Client: The target is the late embryogenesis abundant protein LEA-14 from Pentapetalae, or possibly one domain of it: MIFLYVFLKPQTPSYKVDNFSVNVFDVKPDFSLFTEFLVSVKAQNPNEKIGFEYGKGSAVNVMYTGSKLCSGQIPSFFQPHKNTTEIDVVLKGKSQFGSGMQAALMENRHTGKIPLLVLVKVPVRIVLGQIHLSEFVVNVNCSLVVDNLVPNKKAQILSSKYEYSIDYH

The starting design is an 87-residue minibinder: NDEEEFERIFERLKEIFGRLGEKAGEKDDEELEEEAMMLAFGMEDIPEEHKKVFRKLFRMLAKAKTDDEFKKLLEQIILNMMKLAAQ

Predicted starting complex, target first:
Amino acid sequence: MIFLYVFLKPQTPSYKVDNFSVNVFDVKPDFSLFTEFLVSVKAQNPNEKIGFEYGKGSAVNVMYTGSKLCSGQIPSFFQPHKNTTEIDVVLKGKSQFGSGMQAALMENRHTGKIPLLVLVKVPVRIVLGQIHLSEFVVNVNCSLVVDNLVPNKKAQILSSKYEYSIDYH
Amino acid sequence: NDEEEFERIFERLKEIFGRLGEKAGEKDDEELEEEAMMLAFGMEDIPEEHKKVFRKLFRMLAKAKTDDEFKKLLEQIILNMMKLAAQ
């Protein structure tokens, strides 16, 4: 008799943004805006028997005031059971630094509270030993508040909130 | 080692649920669901809202006709088990 739940002891993996820095925040004379952010994510897989395969074709988008600042991809990799991995994601973008964003950023710099929305879609497979199950998509909406967007300066993460959902194919 | 044990267990699961699916014509769906729940959880006390989801998934798993279908349903079962464990 097999008791699958007791044997697997399945646990939800966890993710945390533990570092956020700005490499580029460059407003050109024509008000185009070039951005480059470095985001570090700590991914914890507490499962004794379940691994995760993170596939190609992920999307990470950083939104400010309803506009996309930058985007990037999470590298594809396999996360084995009982594993903690630090993932560095480089996000780059070109956008319009319009009057609405200018006003919002001026105010947010004064308060020291800059709200960002990080939207993630990543293909994932559950892996049991050598058995690779079907692909599903994990969606993460991460609401961050950082204290600055100054180039070559680390930002403090003042708060974070995560909303998760899963899409089956 | 654990990887070899997993492969044996996965093949065993396919065998067990395949036999349950063959017996579906001899038993009603309720009996099939109860056997699958016992096989998966044993004596574990599962909240009623989760039982409904698992009963449906186990019934579908027992009637799966391809490896791809079996893998997809097993994935959903494991993800729901993760949700259960998080409570």
């Amino acid at each position: 008799m097999i008791f699958l739940y007791v044997f697997l002891k399945p646990q939800t993996p966890s993710y945390k943004v533990d570092n956020f820095s700005v490499n580029v925040f460059d407003v050109k004379p024509d008000f185009s805006l070039f951005t480059e952010f470095l985001v570090s994510v700590k991914a914890q897989n507490p499962n004794e028997k379940i691994g995760f395969e993170y596939g190609k074709g992920s999307a990470v988008n950083v939104m400010y005031t309803g506009s996309k600042l930058c985007s990037g991809q999470i590298p594809s990799f396999f996360q084995p059971h009982k594993n903690t991995t630090e993932i560095d994601v480089v996000l780059k973008g070109k956008s319009q630094f319009g009057s609405g964003m200018q006003a919002a950023l001026m105010e947010n710099r004064h308060t020291g509270k800059i709200p960002l929305l990080v939207l993630v879609k990543v293909p994932v497979r559950i892996v049991l030993g050598q058995i690779h199950l079907s692909e599903f998509v994990v969606n993460v909406n991460c609401s961050l508040v950082v204290d600055n967007l100054v180039p070559n300066k680390k930002a403090q993460i003042l708060s974070s909130k995560y909303e998760y959902s899963i899409d089956y194919h | 080692n654990d990887e070899e044990e997993f492969e044996r267990i996965f093949e065993r699961l396919k065998e067990i649920f395949g036999r349950l699916g063959e017996k579906a014509g001899e038993k009603d769906d309720e009996e099939l669901e109860e056997e699958a729940m016992m096989l998966a959880f044993g004596m574990e006390d599962i909240p009623e809202e989760h039982k409904k989801v698992f009963r449906k998934l186990f019934r579908m798993l027992a009637k799966a006709k391809t490896d791809d279908e079996f893998k997809k349903l097993l994935e959903q079962i494991i993800l729901n088990m993760m949700k259960l464990a998080a409570q």

Where do they meet?

Consultant: At a largely hydrophobic site. Binder helix 1 touches target I2, F7 and the loop from L128 to I131, while helix 2 forms backbone hydrogen bonds with target L4 and Y5. Helix 4 runs across target Y5, P10, I126, L133, F136 and Y168. All structures and outcomes here are computed predictions, not measurements. Each design mutates the parent, meaning the best binder so far, and is compared with it.

Client: Take F10W+G42M+L79R. F10 touches target I131, G42 grazes target F3, and L79 sits against target I126, F136, I166 and Y168.

Consultant: The predicted effect is strongly negative, and the binder cannot be placed reliably. Arginine would bring a charge into a hydrophobic patch, though the other mutations may contribute.

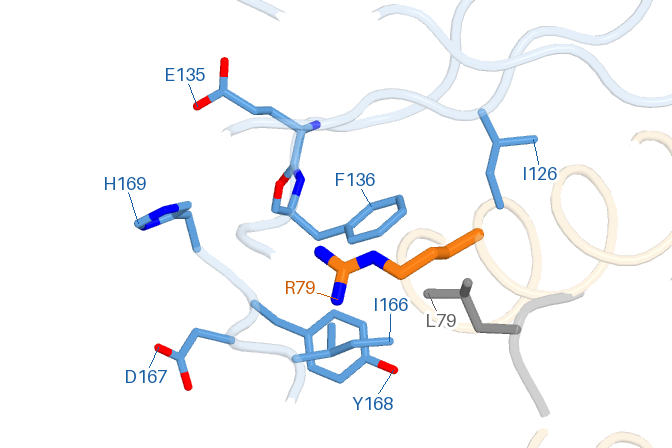
L79R overlaid on the parent's pose near target I126, F136, I166 and Y168, with the old side chain gray, the new one orange and target residues blue. Each close-up shows one of several predicted models, with close polar atoms joined by dashes; the discussion ignores those that don't recur across predictions.

Client: What about I9V+F10M+M82Q? I9 meets target F7, F10 meets target I131, and M82 nestles among target P10, Q11, I50 and F52.

Consultant: It comes out far behind in the prediction, with no trustworthy pose. Glutamine's polar amide may suit that pocket poorly, and helix 1 also loses bulk.

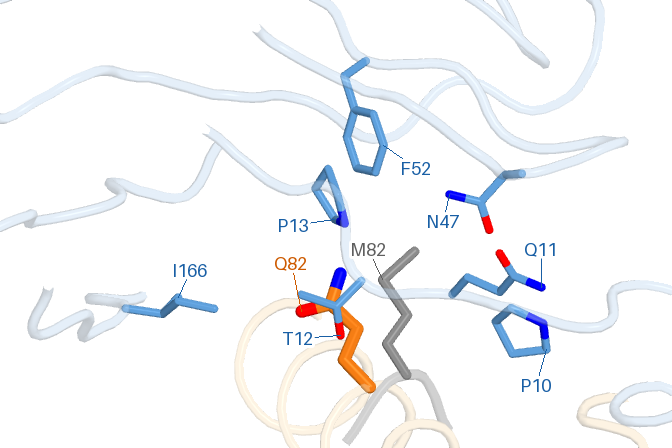
M82Q overlaid on the parent's pose near target P10, Q11 and F52.

Client: And F6R+F10M+R12E? F6 lies against target F7, K49, L128 and G129, F10 against target I131, and R12 brushes target I2.

Consultant: This design is predicted to bind much more weakly. M10 still reaches target I131, but R6 only skims target Q130 and I131, and E12 makes no lasting contact. Losing the aromatic ring at 6 is a likely cause.

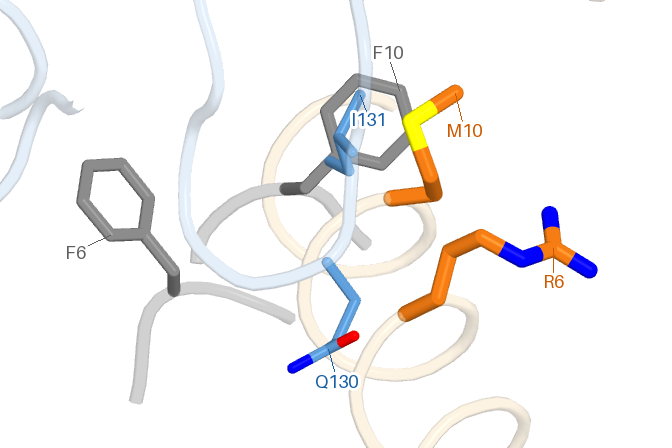
F6R and F10M near target Q130 and I131, with the parent overlaid on the new pose.

Client: In L13H+M82R, L13 starts against target I2, and M82 in its pocket by target I50 and F52.

Consultant: The pair is predicted to be severely damaging, and the pose becomes uncertain. Both mutations put polar groups against nonpolar surfaces, so either could be responsible.

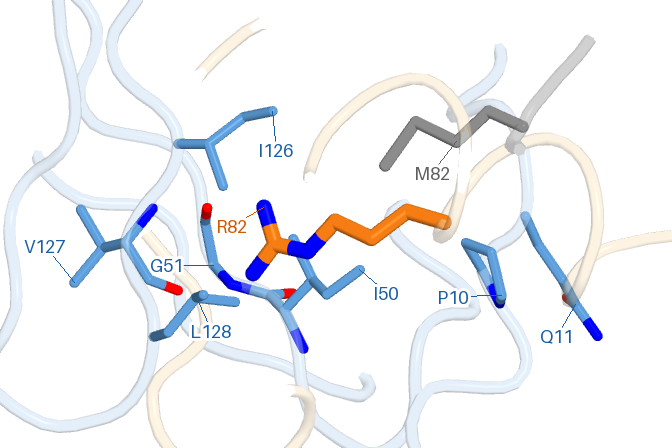
M82R overlaid on the parent's pose near target P10, Q11 and I50.

Client: How about E3K+I9L+K71P? These positions touch target G129, F7 and L133, respectively.

Consultant: The predicted effect is negative. K3 shifts to target Q130, L9 adds target I2, and P71 keeps target L133. However, binder K72 loses its hydrogen bond to the target H169 backbone, perhaps because proline disturbs helix 4.

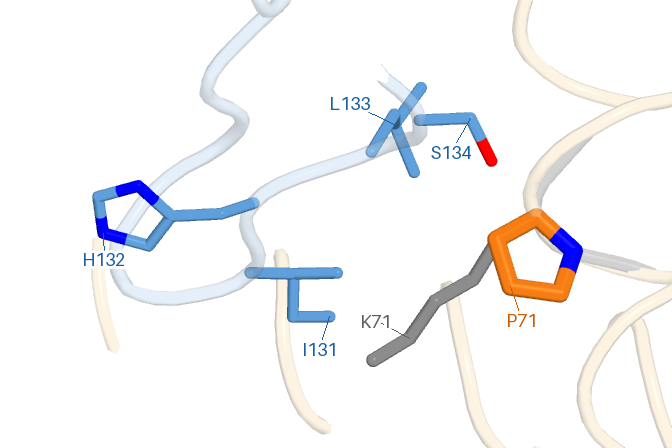
K71P beside target I131, H132, L133 and S134.

Client: Consider A40L+K71L+M82Q. A40 makes the backbone bonds to target L4 and Y5, K71 touches target L133, and M82 fills the pocket by target F52.

Consultant: It is predicted to destabilize the complex greatly, leaving no dependable pose. Glutamine at 82 is again a suspect, and leucine at 40 may crowd the closely paired backbones.

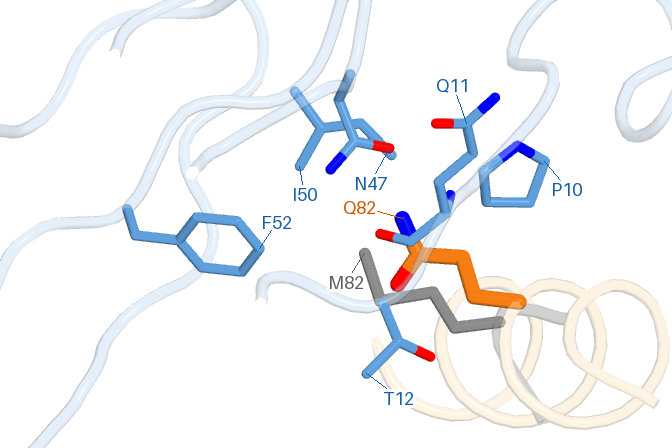
M82Q overlaid on the parent's pose near target P10, I50 and F52.

Client: What of M38E+G42E+M81I? M38 and G42 graze target F3, while M81 rests on target L4, Y5 and P10.

Consultant: That falls far behind in the prediction. I81 keeps those neighbors, E42 meets target I2 and Y5, and E38 has no stable partner. Binder L39 gains a backbone bond to target M1, but A40 loses its bonds to target L4 and Y5, suggesting an unfavorable shift of that segment.

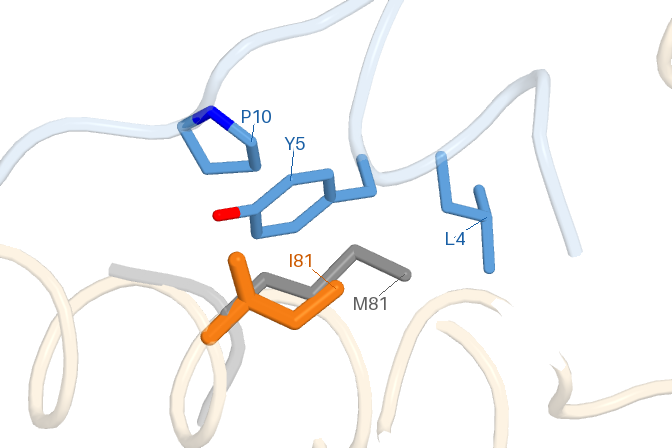
M81I beside target L4, Y5 and P10.

Client: And R12K+M81Q? R12 only brushes target I2, and M81 covers target L4, Y5 and P10.

Consultant: Predicted binding is far weaker, with no reliable placement. R12K is conservative, so the likelier cause is an amide facing nonpolar neighbors at 81.

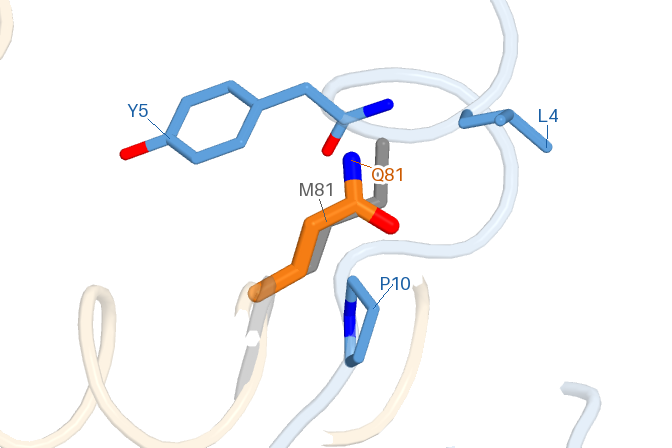
M81Q beside target L4, Y5 and P10.

Client: In D2E+I16L+L79A, D2 has no regular partner, I16 grazes target I2, and L79 covers the patch around target F136.

Consultant: The mutations are predicted to destabilize the complex. E2 brushes target K49, L16 loses touch, and A79 scarcely reaches target I126 and Y168. Binder E75 now contacts both, but probably cannot replace leucine's hydrophobic bulk.

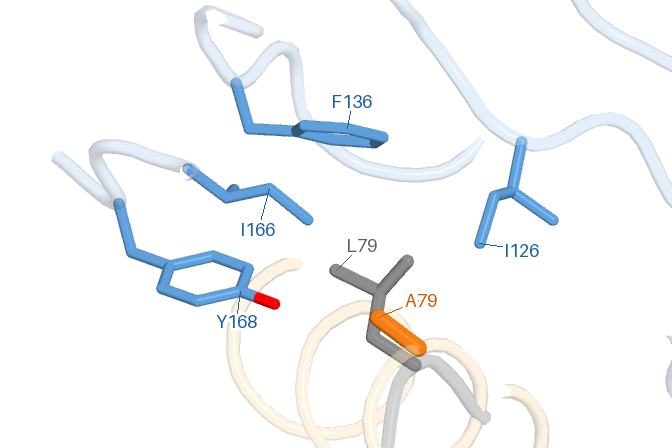
L79A facing target I126, F136, I166 and Y168.

Client: What happens with F10S+R12S+L39Y? F10 touches target I131, R12 skims target I2, and L39 lightly meets target M1 through L4.

Consultant: The predicted effect is heavily negative, and no credible pose emerges. Serine would leave target I131 less covered, and tyrosine may be too bulky at 39.

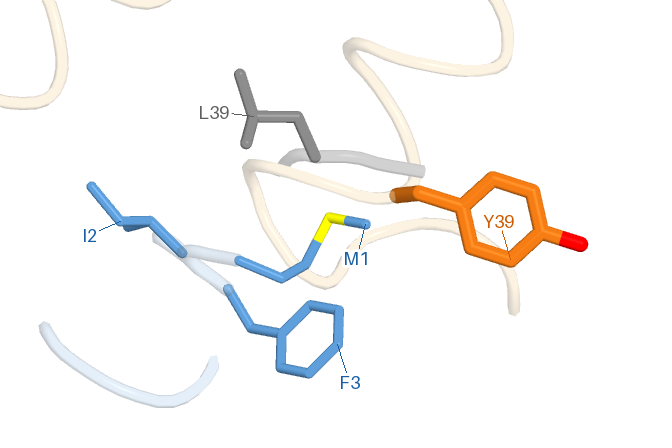
L39Y overlaid on the parent's pose near target M1, I2 and F3.

Client: And E26Q+E35Y+A86D? Neither glutamate has a lasting target contact, and A86 grazes target T12.

Consultant: It comes out ahead in the prediction and becomes the parent. D86 hydrogen-bonds to target T12, while Q26 and Y35 stay clear of the interface. A carboxylate suits threonine's hydroxyl, so that bond plausibly helps, although the distant mutations may matter too.

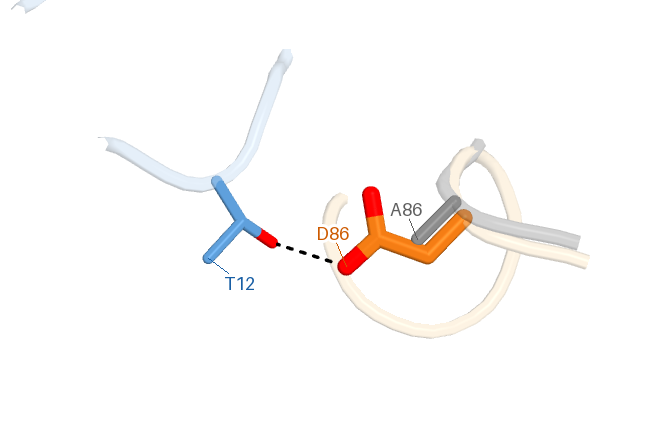
A86D beside target T12.

Client: How does H50D+Q76L fare? H50 lies away from the target, and Q76 touches target Y168.

Consultant: It is predicted to be tolerated, with about the same result, so the parent stays. D50 remains out of contact and L76 still meets target Y168, which seems to accept either neighbor. Small gains elsewhere bring no net benefit.

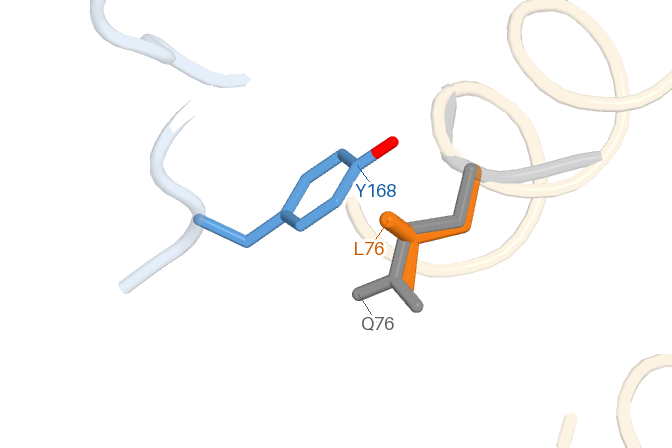
Q76L beside target Y168.

Client: Take E44N+E75D+L84Y. E44 brushes target Y5 and V6, E75 lies along target L133, S134 and F136, and L84 touches target Y5.

Consultant: This one is predicted to bind more weakly. N44 and Y84 keep the same neighbors. D75 gains a hydrogen bond to the target S134 backbone but loses target F136, so nonpolar contact may be worth more here.

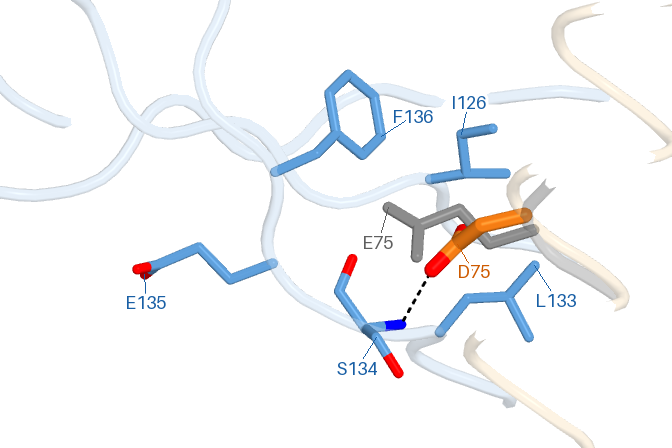
E75D near target L133, S134 and F136.

Client: What about E5I+L74M? In the parent, E5 rests against target F7 and L74 against target L133.

Consultant: The pair is predicted to be damaging. Both contacts fade to a light touch, although M74 also grazes target L4 and binder F10 reaches target L133. Hydrophobicity apparently needs a matching shape.

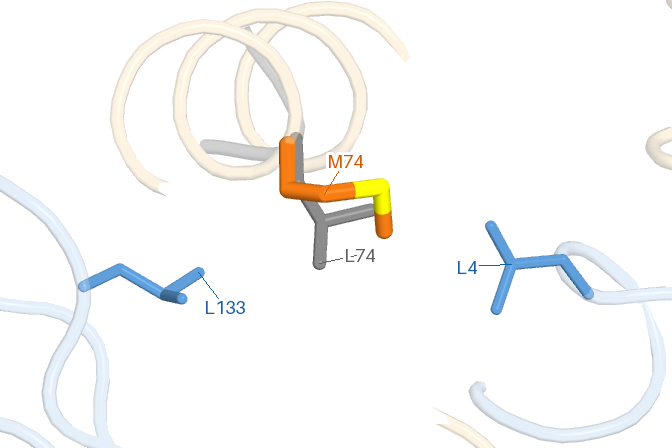
L74M near target L4 and L133.

Client: And F6L+M38A+F41Y? F6 contacts target F7, L8, K49, L128 and G129, M38 grazes target F3, and F41 meets target Y5.

Consultant: It lands far behind in the prediction. L6 loses target L8 and G129, A38 and Y41 lose contact, and binder A40's backbone bonds disappear. Both helices seem to lose their grip, so no single mutation can be blamed.

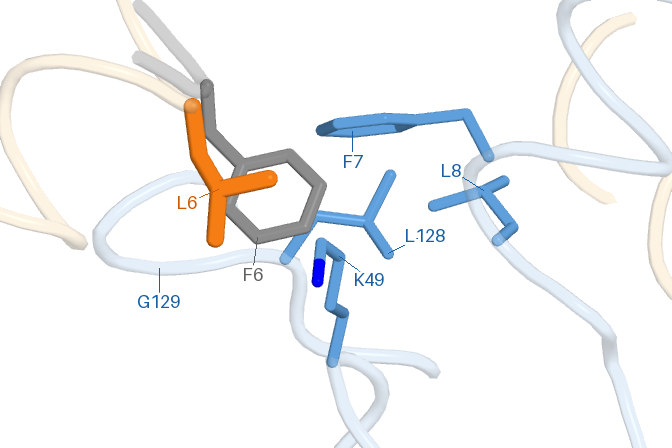
F6L among target F7, L8, K49, L128 and G129.

Client: In E3L+L39Y+D86N, E3 touches target G129 and hydrogen-bonds to target Q130, L39 skims target M1 through L4, and D86 bonds to target T12.

Consultant: The predicted effect is negative. L3 retains only target G129, Y39 remains a glancing contact, and N86 merely brushes target T12. The lost hydrogen bonds are a reasonable explanation.

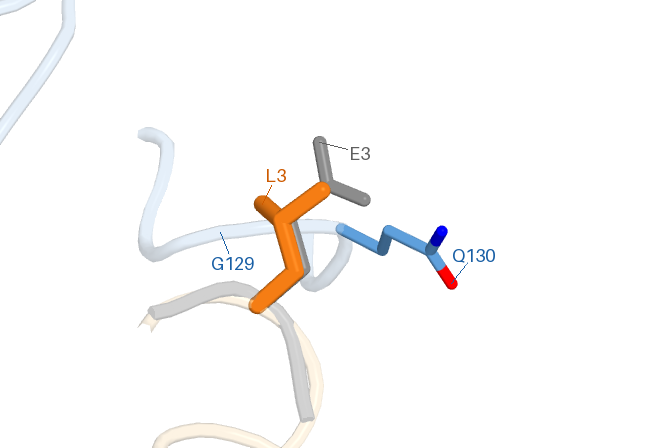
E3L near target G129 and Q130.

Client: What of E3N+E75V? E3 has its contacts with target G129 and Q130, and E75 lies along target L133, S134 and F136.

Consultant: The pair is predicted to bind more tightly and is carried forward as the parent. Both residues keep their neighbors, though N3 lacks the hydrogen bond, so that bond is apparently dispensable. Valine probably suits target L133 and F136 better than a charge does, but its effect is not isolated.

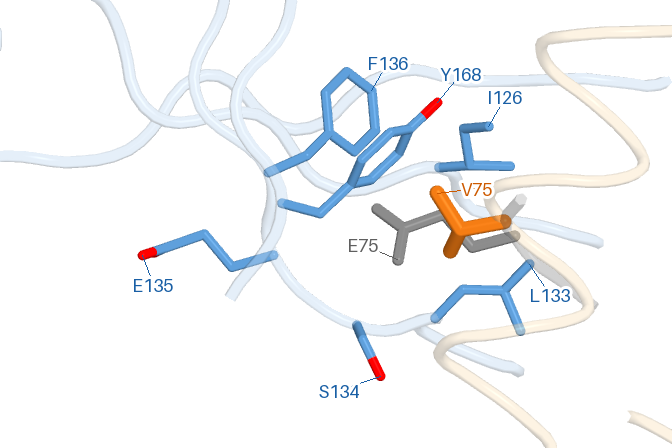
E75V near target L133, S134 and F136.

Client: And V75L+I78T+A85S? V75 meets target L133, S134 and F136, I78 touches target L8 and I126, and A85 grazes target Y5 and P10.

Consultant: They are predicted to destabilize the complex substantially. L75 adds target I126 and S85 hydrogen-bonds to target Y5 and the P10 backbone, but T78 loses target L8. A polar group at 78, or crowding at 75, may outweigh those gains.

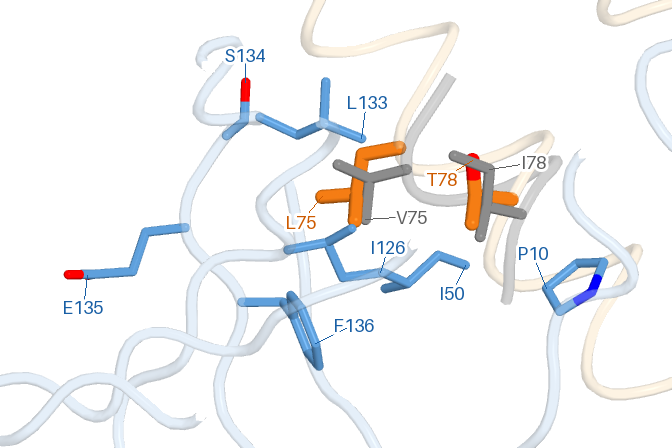
V75L and I78T near target I126, L133 and F136.

Client: Which design is best overall?

Consultant: The one carrying E3N+E26Q+E35Y+E75V+A86D, which has a confidently modeled interface and comes out ahead of the start in the prediction: NDNEEFERIFERLKEIFGRLGEKAGQKDDEELEEYAMMLAFGMEDIPEEHKKVFRKLFRMLAKAKTDDEFKKLLVQIILNMMKLADQ

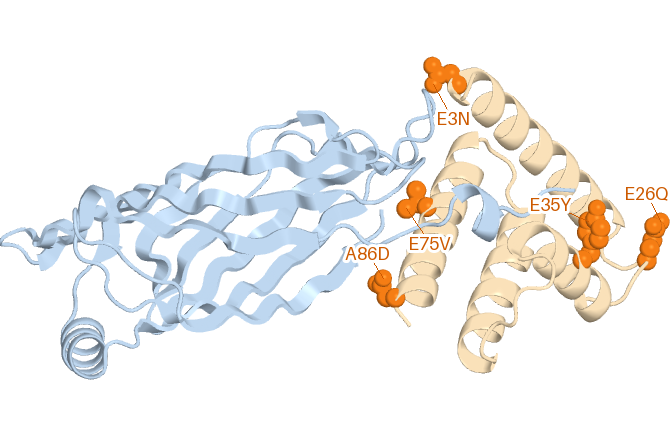
The final complex, with the target pale blue, the binder pale orange and side chains that differ from the start as orange spheres.

Client: So what does this target want from a binder?

Consultant: The predictions favor a well-fitted hydrophobic face on binder helix 4: L74 and a compact V75 against target L133, I78 and L79 around target I126, M81 on target L4 and Y5, and M82 by target I50 and F52. They also favor aromatic F6 and F10 on helix 1, and F41 beside a small A40 whose backbone pairs with target L4 and Y5. At the edges, polar N3 and a D86 bonded to target T12 appear suitable, while position 76 accepts glutamine or leucine.

They disfavor polar or charged residues in the hydrophobic patches, shrinking F6 or L79, proline at 71, and disturbing the backbone pairing at 40. Extra hydrogen bonds do not seem to repay lost packing. Since every design combines mutations, these preferences for single positions remain inferences.